Tuning a minibinder against a Mesorhizobium KTSC domain protein

The surface this binder covers is made of short helices and their connecting loops. Small alanines and aromatic rings give it a largely nonpolar character, with glutamates and an arginine adding charge. It belongs to a KTSC domain-containing protein from an unclassified Mesorhizobium.

Target sequence: MPSTAIRNTHYDPSTKILSVWFVPSGARYDYEEVEPETYAAFRAAFSKGQFFNEFVRDRYRFQLVEEGRPRATGF

Starting minibinder, 86 residues: HPEEDEQAARDKRLLSLLLALIEMLFNRLKELQAALGPGDEELAREIARLMRMYKRAVRMFFKVLERIRAARRRKAAREAASGQQQ

Predicted complex (target, then binder):
């Protein structure tokens, strides 16, 4: 079973924003205009990460809302 | 663009039907996977068959969704172009 890149999600049906927190950084992205039907299909996925990568990542506008952990400055 | 609107309405209904199929197959697969024991080849074949149907339903769902989204983009572009005709 491939590991998911997603820590958790939240969907607000009134705004149609799907919030996604990614591992390992913890960054939060808000995906806009996500249809309730798409979210329902996402909930019915055996792998949330694979579903996201295949059907969500490149299909919706998004905003980086929380950057996540600080970047390492070394090599 | 009455024909585009009729197709969009049909596609929205189709999207709802595909979602219902996806949810039904997902729940059925979870039940069958929980019931699967060693050596139950008949159940394993049924699970594999339903998994193929589920995957096809998800792909069809997004194909229909893309048609809906493309129609929405064309409508928005027409409206933007109309606003520039002054």
């Amino acid at each position: 079973m491939p590991s998911t890149a997603i820590r958790n999600t939240h969907y607000d049906p009134s705004t149609k924003i799907l919030s996604v927190w990614f591992v390992p950084s913890g960054a939060r992205y808000d995906y806009e205009e996500v249809e309730p039907e798409t979210y329902a299909a996402f909930r019915a996925a055996f792998s949330k990460g694979q579903f996201f990568n295949e059907f969500v990542r490149d299909r919706y506008r998004f905003q980086l809302v929380e950057e996540g952990r600080p970047r390492a400055t070394g090599f | 663009h009455p024909e585009e609107d009729e197709q969009a309405a049909r596609d929205k209904r189709l999207l709802s039907l595909l979602l219902a199929l996806i949810e039904m197959l997902f729940n059925r697969l979870k039940e069958l996977q929980a019931a699967l024991g060693p050596g139950d080849e008949e159940l394993a074949r049924e699970i594999a068959r339903l998994m193929r149907m589920y995957k096809r339903a998800v792909r069809m769902f997004f194909k229909v969704l893309e048609r809906i989204r493309a129609a929405r983009r064309r409508k928005a572009a027409r409206e933007a172009a109309s606003g520039q005709q002054q």

The binder meets this surface with two helices. Helix 1 runs along the target from E37 to F46, while helix 2 shares that stretch and also reaches target E35, F51, F55 and R59. All structures and binding effects here are computed, and only experiments could confirm them.

Each variant makes one edit to the best design so far, called the template, and is compared with it. Edits always refer to binder residues.

1. Problem: Does the R69P variant show enhanced predicted affinity over the starting template? Solution: No, greatly diminished. R69, on helix 2, forms a salt bridge with target E35, and with proline there the binder has no reliable modelled placement. Proline removes the positive charge and tends to disrupt helices, so either effect could be responsible.

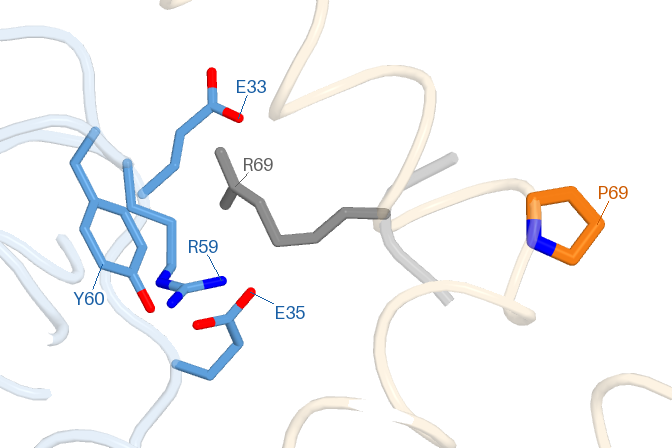
R69P overlaid on the template's pose, with the old side chain gray, the new one orange, and target E33, E35, R59 and Y60 blue. Each close-up shows one of several predicted models, with close polar atoms joined by dashes; the text follows the consensus of the predictions, so the two can differ.

2. Problem: What's the predicted binding verdict on K12Q? Solution: Favorable: stronger binding is expected. K12, on helix 1, has no lasting contact with the target, whereas glutamine forms a hydrogen bond to target E37. Lysine might seem the natural partner for a glutamate, but the shorter amide apparently suits the geometry better. This variant becomes the template.

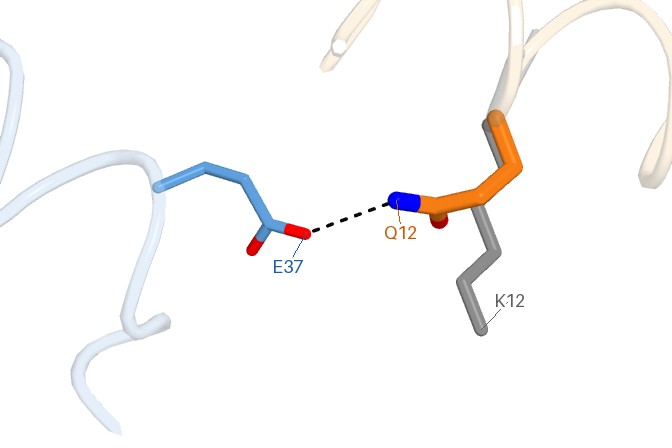
K12Q beside target E37.

3. Problem: True or false: relative to the template, F62L is predicted to favor binding. Solution: False; it is expected to disfavor binding strongly. The F62 ring, on helix 2, nestles among target T38, F51, F55 and R59, and the leucine variant cannot be placed with confidence. Leucine is also hydrophobic, but probably lacks the broad, flat surface needed to fill this site.

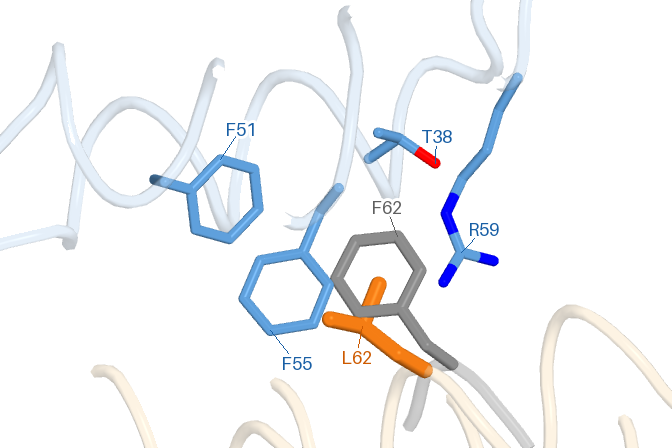
F62L with target T38, F51, F55 and R59.

4. Problem: Does F62I enhance computed affinity over the template? Solution: No, it diminishes it. Isoleucine keeps the contact with target F55 but gives up T38, F51 and R59. Elsewhere, binder R69 gains contact with target Y60, and binder F26 loses target A45. The setback is smaller than with leucine, though it again suggests an underfilled site.

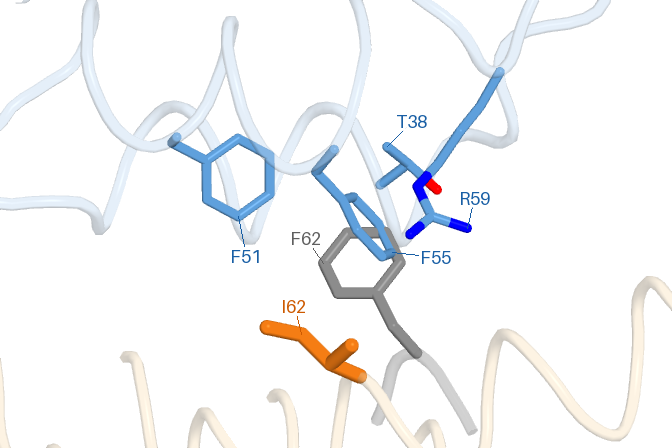
F62I amid target T38, F51, F55 and R59.

5. Problem: What's the modelled binding verdict on M51L? Solution: Unfavorable: much weaker predicted binding. M51, on helix 2, rests against the ring of target F46, which leucine only grazes. Methionine's longer, unbranched chain seems to supply a reach that leucine cannot match, despite their similar volume.

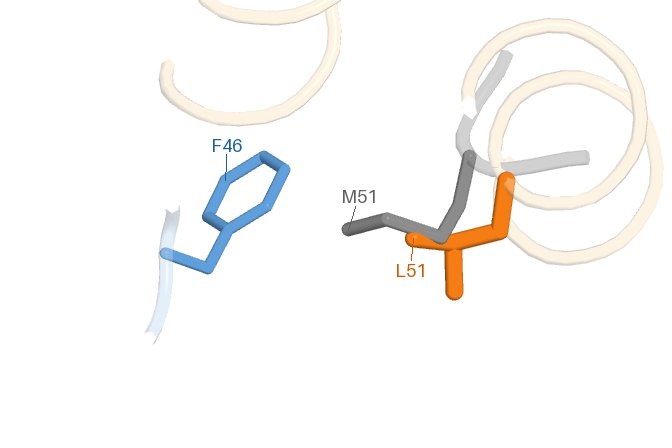
M51L next to target F46.

6. Problem: True or false: L65V would improve predicted binding over the template. Solution: True. L65, on helix 2, lies against target E35. The smaller valine only brushes target E35, T38 and Y60, and binder R69 now settles against Y60. Less nonpolar bulk beside the glutamate may leave the arginine more room. V65 joins Q12 in the template.

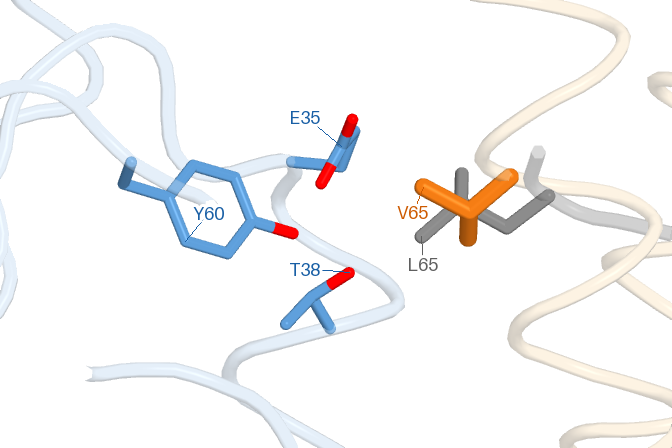
L65V with target E35, T38 and Y60.

7. Problem: Does the F26E variant show enhanced modelled affinity? Solution: No, sharply diminished. F26, on helix 1, covers target A44, A45 and F46. Glutamate keeps A45 and F46 and hydrogen bonds to the F46 backbone, but loses A44. Binder Y54 also loses its hydrogen bond to the A44 backbone, and binder E66 stops packing against target R59. New contacts from binder K55 to target E54 and from binder V65 to target E35 do not compensate, plausibly because placing a charge on this nonpolar patch is costly.

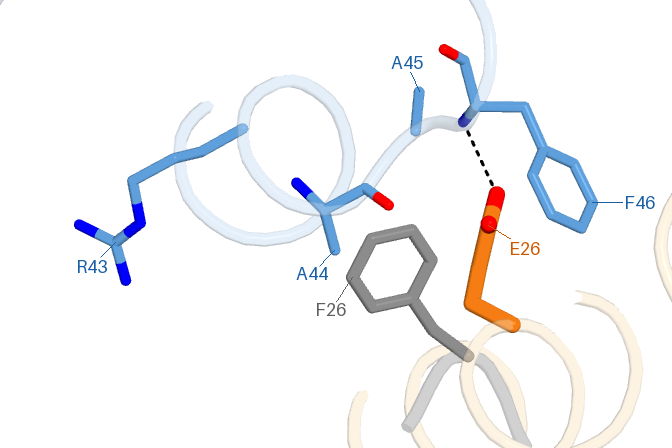
F26E alongside target R43, A44, A45 and F46.

8. Problem: What's the computed verdict on Q33M? Solution: Unfavorable: far weaker binding is predicted. Q33, on helix 1, makes only glancing contact with target F46, yet methionine leaves the binder without a dependable bound arrangement. So light a contact does not explain so large a drop.

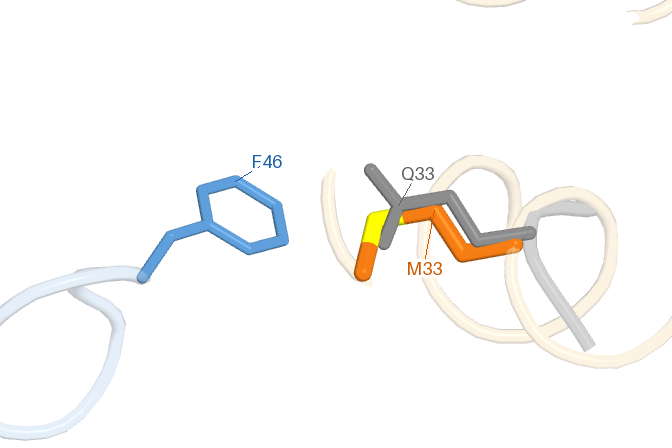
Q33M overlaid on the template's pose near target F46.

9. Problem: True or false: R69M is expected to favor binding relative to the template. Solution: False; predicted binding is far worse. R69 pairs with target E35 and leans on target Y60, and with methionine no convincing complex emerges. Because methionine sits comfortably in helices, this points to the lost charge more clearly than the proline variant does.

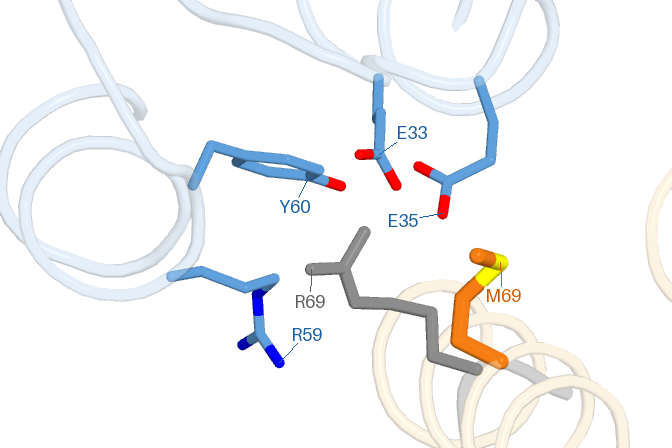
R69M overlaid on the template's pose, with target E33, E35, R59 and Y60.

10. Problem: Does I22H raise predicted affinity above the template's? Solution: No, it lowers it greatly. I22, on helix 1, just skims target A44, and the histidine variant's position on the target is uncertain. A polar ring may fit poorly in these nonpolar surroundings, though the faint original contact offers little evidence.

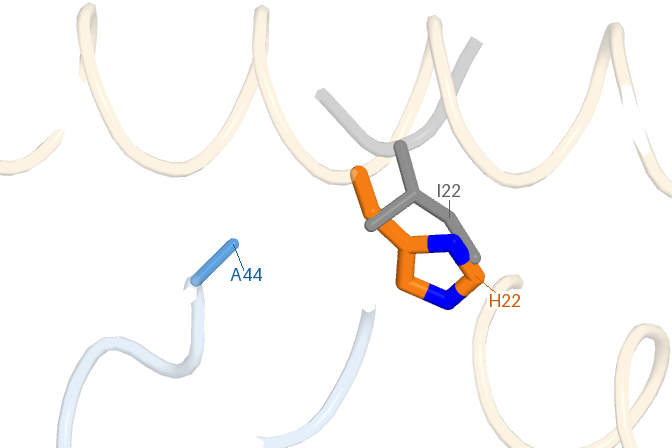
I22H beside target A44.

11. Problem: What's the predicted verdict on E66R? Solution: Unfavorable: weaker computed binding. E66, on helix 2, lies along target R59 and forms a salt bridge with it. Arginine replaces that pairing with two nearby positive charges, and binder F62 loses its own contact with target R59. Repulsion is the likely cause.

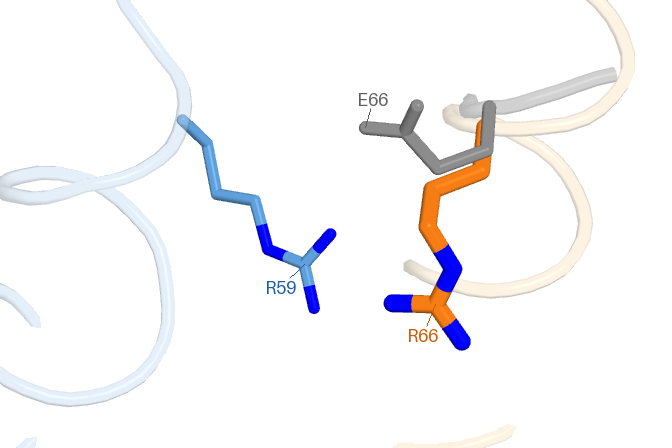
E66R with target R59.

12. Problem: True or false: F26I would strengthen modelled binding. Solution: False; it would weaken it considerably. Isoleucine still meets target A44 and A45 but misses F46. Binder Y54 loses both its hydrogen bond to the A44 backbone and its contact with F46, and binder F61 parts from target A41. Binder Q33, K55 and V58 pick up target F46, E54 and F51, respectively, without making up the difference. Both replacements of F26 disturb Y54, suggesting that the ring also helps hold its neighbor in place.

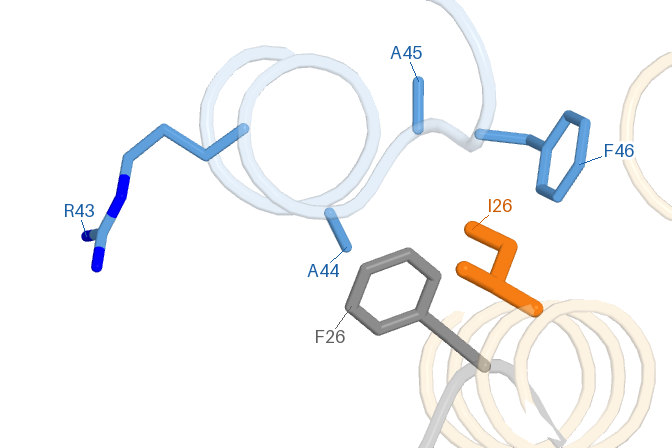
F26I with target R43, A44, A45 and F46.

13. Problem: Does the E66D variant show enhanced predicted affinity over the template? Solution: Yes, enhanced. Aspartate keeps the salt bridge to target R59 while giving up glutamate's packing against it. Taken with E66R, this suggests that the negative charge is what counts, and a shorter side chain may lose less freedom when it pairs. D66 enters the template alongside Q12 and V65.

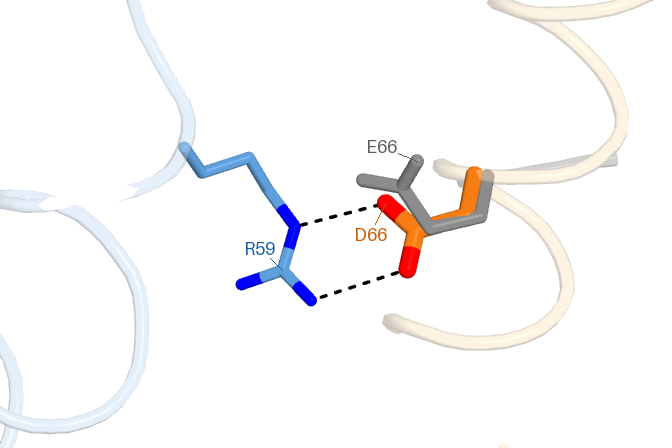
E66D beside target R59.

14. Problem: What's the computed binding verdict on F62Y? Solution: Unfavorable: much weaker binding is expected. Tyrosine adds just a hydroxyl to the ring lodged among target T38, F51, F55 and R59, yet the binder no longer has a trustworthy placement. The site may lack either the room or a hydrogen bond partner for that group.

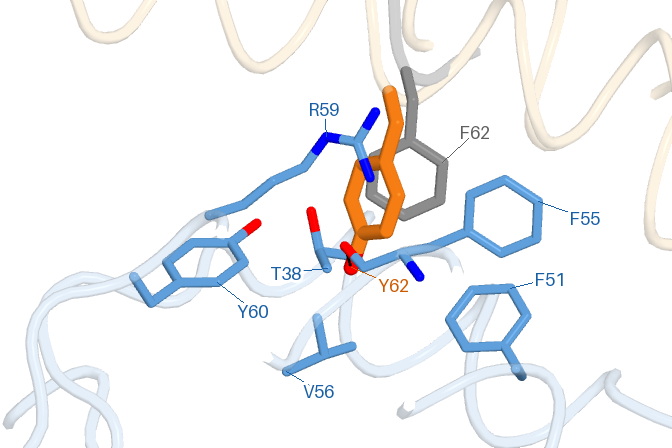
F62Y with target T38, F51, F55, V56, R59 and Y60.

15. Problem: True or false: relative to the template, Q33F is predicted to favor binding. Solution: False; computed binding is essentially unaffected. Phenylalanine turns glutamine's slight touch on target F46 into real packing, but an added contact need not bring a net gain. The contacts leave it unclear why this ring is tolerated when methionine is not. The template keeps Q33.

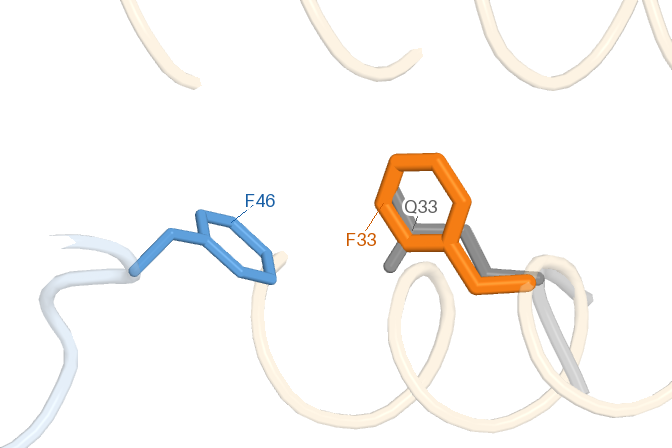
Q33F next to target F46.

16. Problem: Does K30W show enhanced computed affinity? Solution: No, comparable. K30, on helix 1, hardly reaches target F46, while tryptophan presses against it. Binder F26, L29, M51 and Y54 already contact that ring, so further coverage may have little to offer. The edit is not carried forward.

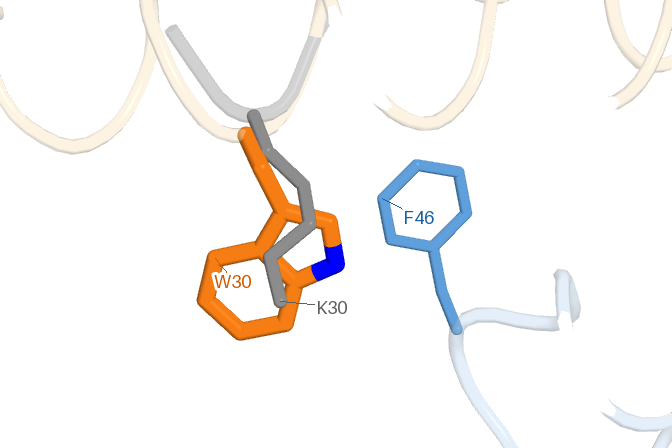
K30W with target F46.

17. Problem: What's the modelled verdict on K30Q? Solution: Indifferent: no real change in predicted binding. Glutamine, like lysine, only grazes target F46. Together with the tryptophan result, this suggests that neither the size nor the positive charge of K30 matters much. The template stays as it is.

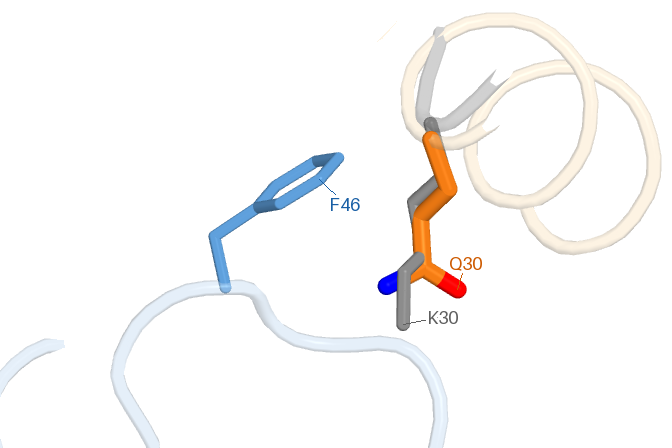
K30Q near target F46.

18. Problem: True or false: F62H would improve predicted binding. Solution: False; it would worsen it severely. In place of phenylalanine's fit against target T38, F51, F55 and R59, there is no well-defined complex. Histidine is aromatic but smaller and more polar, so a flat ring alone appears insufficient.

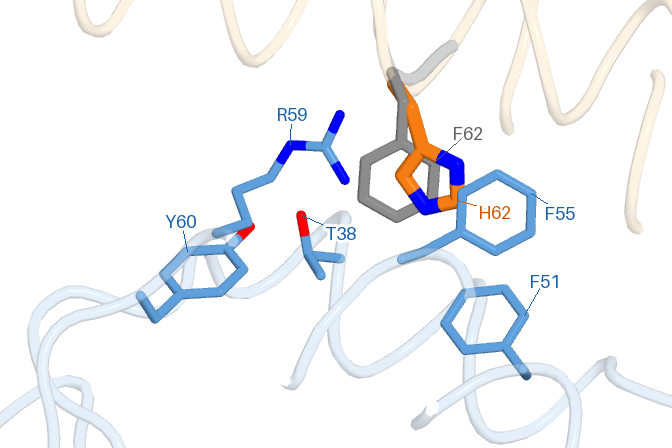
F62H overlaid on the template's pose, with target T38, F51, F55, R59 and Y60.

19. Problem: Does the L29I variant show enhanced modelled affinity over the template? Solution: No, comparable. Leucine and isoleucine both sit against target F46 from this helix 1 position, which seems to accept either branching pattern. The template retains L29.

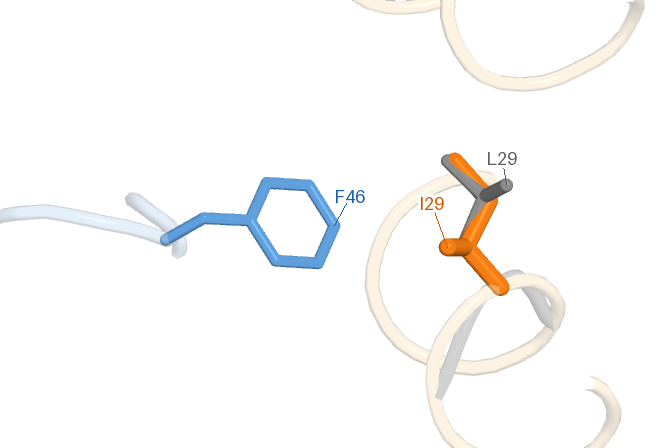
L29I beside target F46.

The best design overall is variant 13, which carries K12Q, L65V and E66D. Its predicted binding is far better than that of the starting design, and its interface is modelled with confidence.

Final sequence: HPEEDEQAARDQRLLSLLLALIEMLFNRLKELQAALGPGDEELAREIARLMRMYKRAVRMFFKVVDRIRAARRRKAAREAASGQQQ

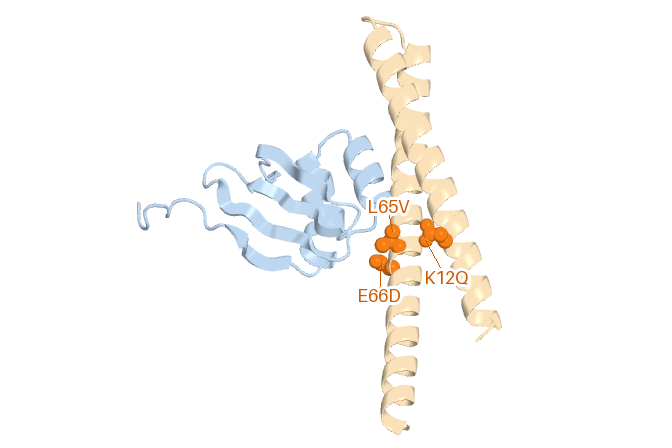
The whole final complex, with the target pale blue, the binder pale orange, and side chains that differ from the start shown as orange spheres.

For this target, the predictions favor a binder built around two phenylalanines. Binder F62 fits among target T38, F51, F55 and R59, where leucine, isoleucine, tyrosine and histidine all fare worse. Binder F26 spans target A44, A45 and F46, supported by the long side chain of binder M51 and by binder Y54, which hydrogen bonds to the target backbone. Binder L15, L19, V58 and F61 complete the packing, although no variant tests them.

Around that nonpolar center, the predictions favor well-matched polar partners: glutamine at binder position 12 for target E37, a short acidic side chain at 66 for target R59, and arginine at 69 for target E35. In the final model, that arginine also rests on target Y60 and hydrogen bonds to the backbone of target R59. Nearby, at binder position 65, compact valine is preferred to leucine.

The predictions argue against replacing either phenylalanine, shortening M51, removing the charge at 69 or reversing it at 66. Lightly contacting binder positions are not automatically free to change, since histidine at 22 and methionine at 33 both fare very poorly. Positions 29 and 30 tolerate the edits tried, but extra aromatic packing against target F46 from binder position 30 or 33 brings no predicted gain.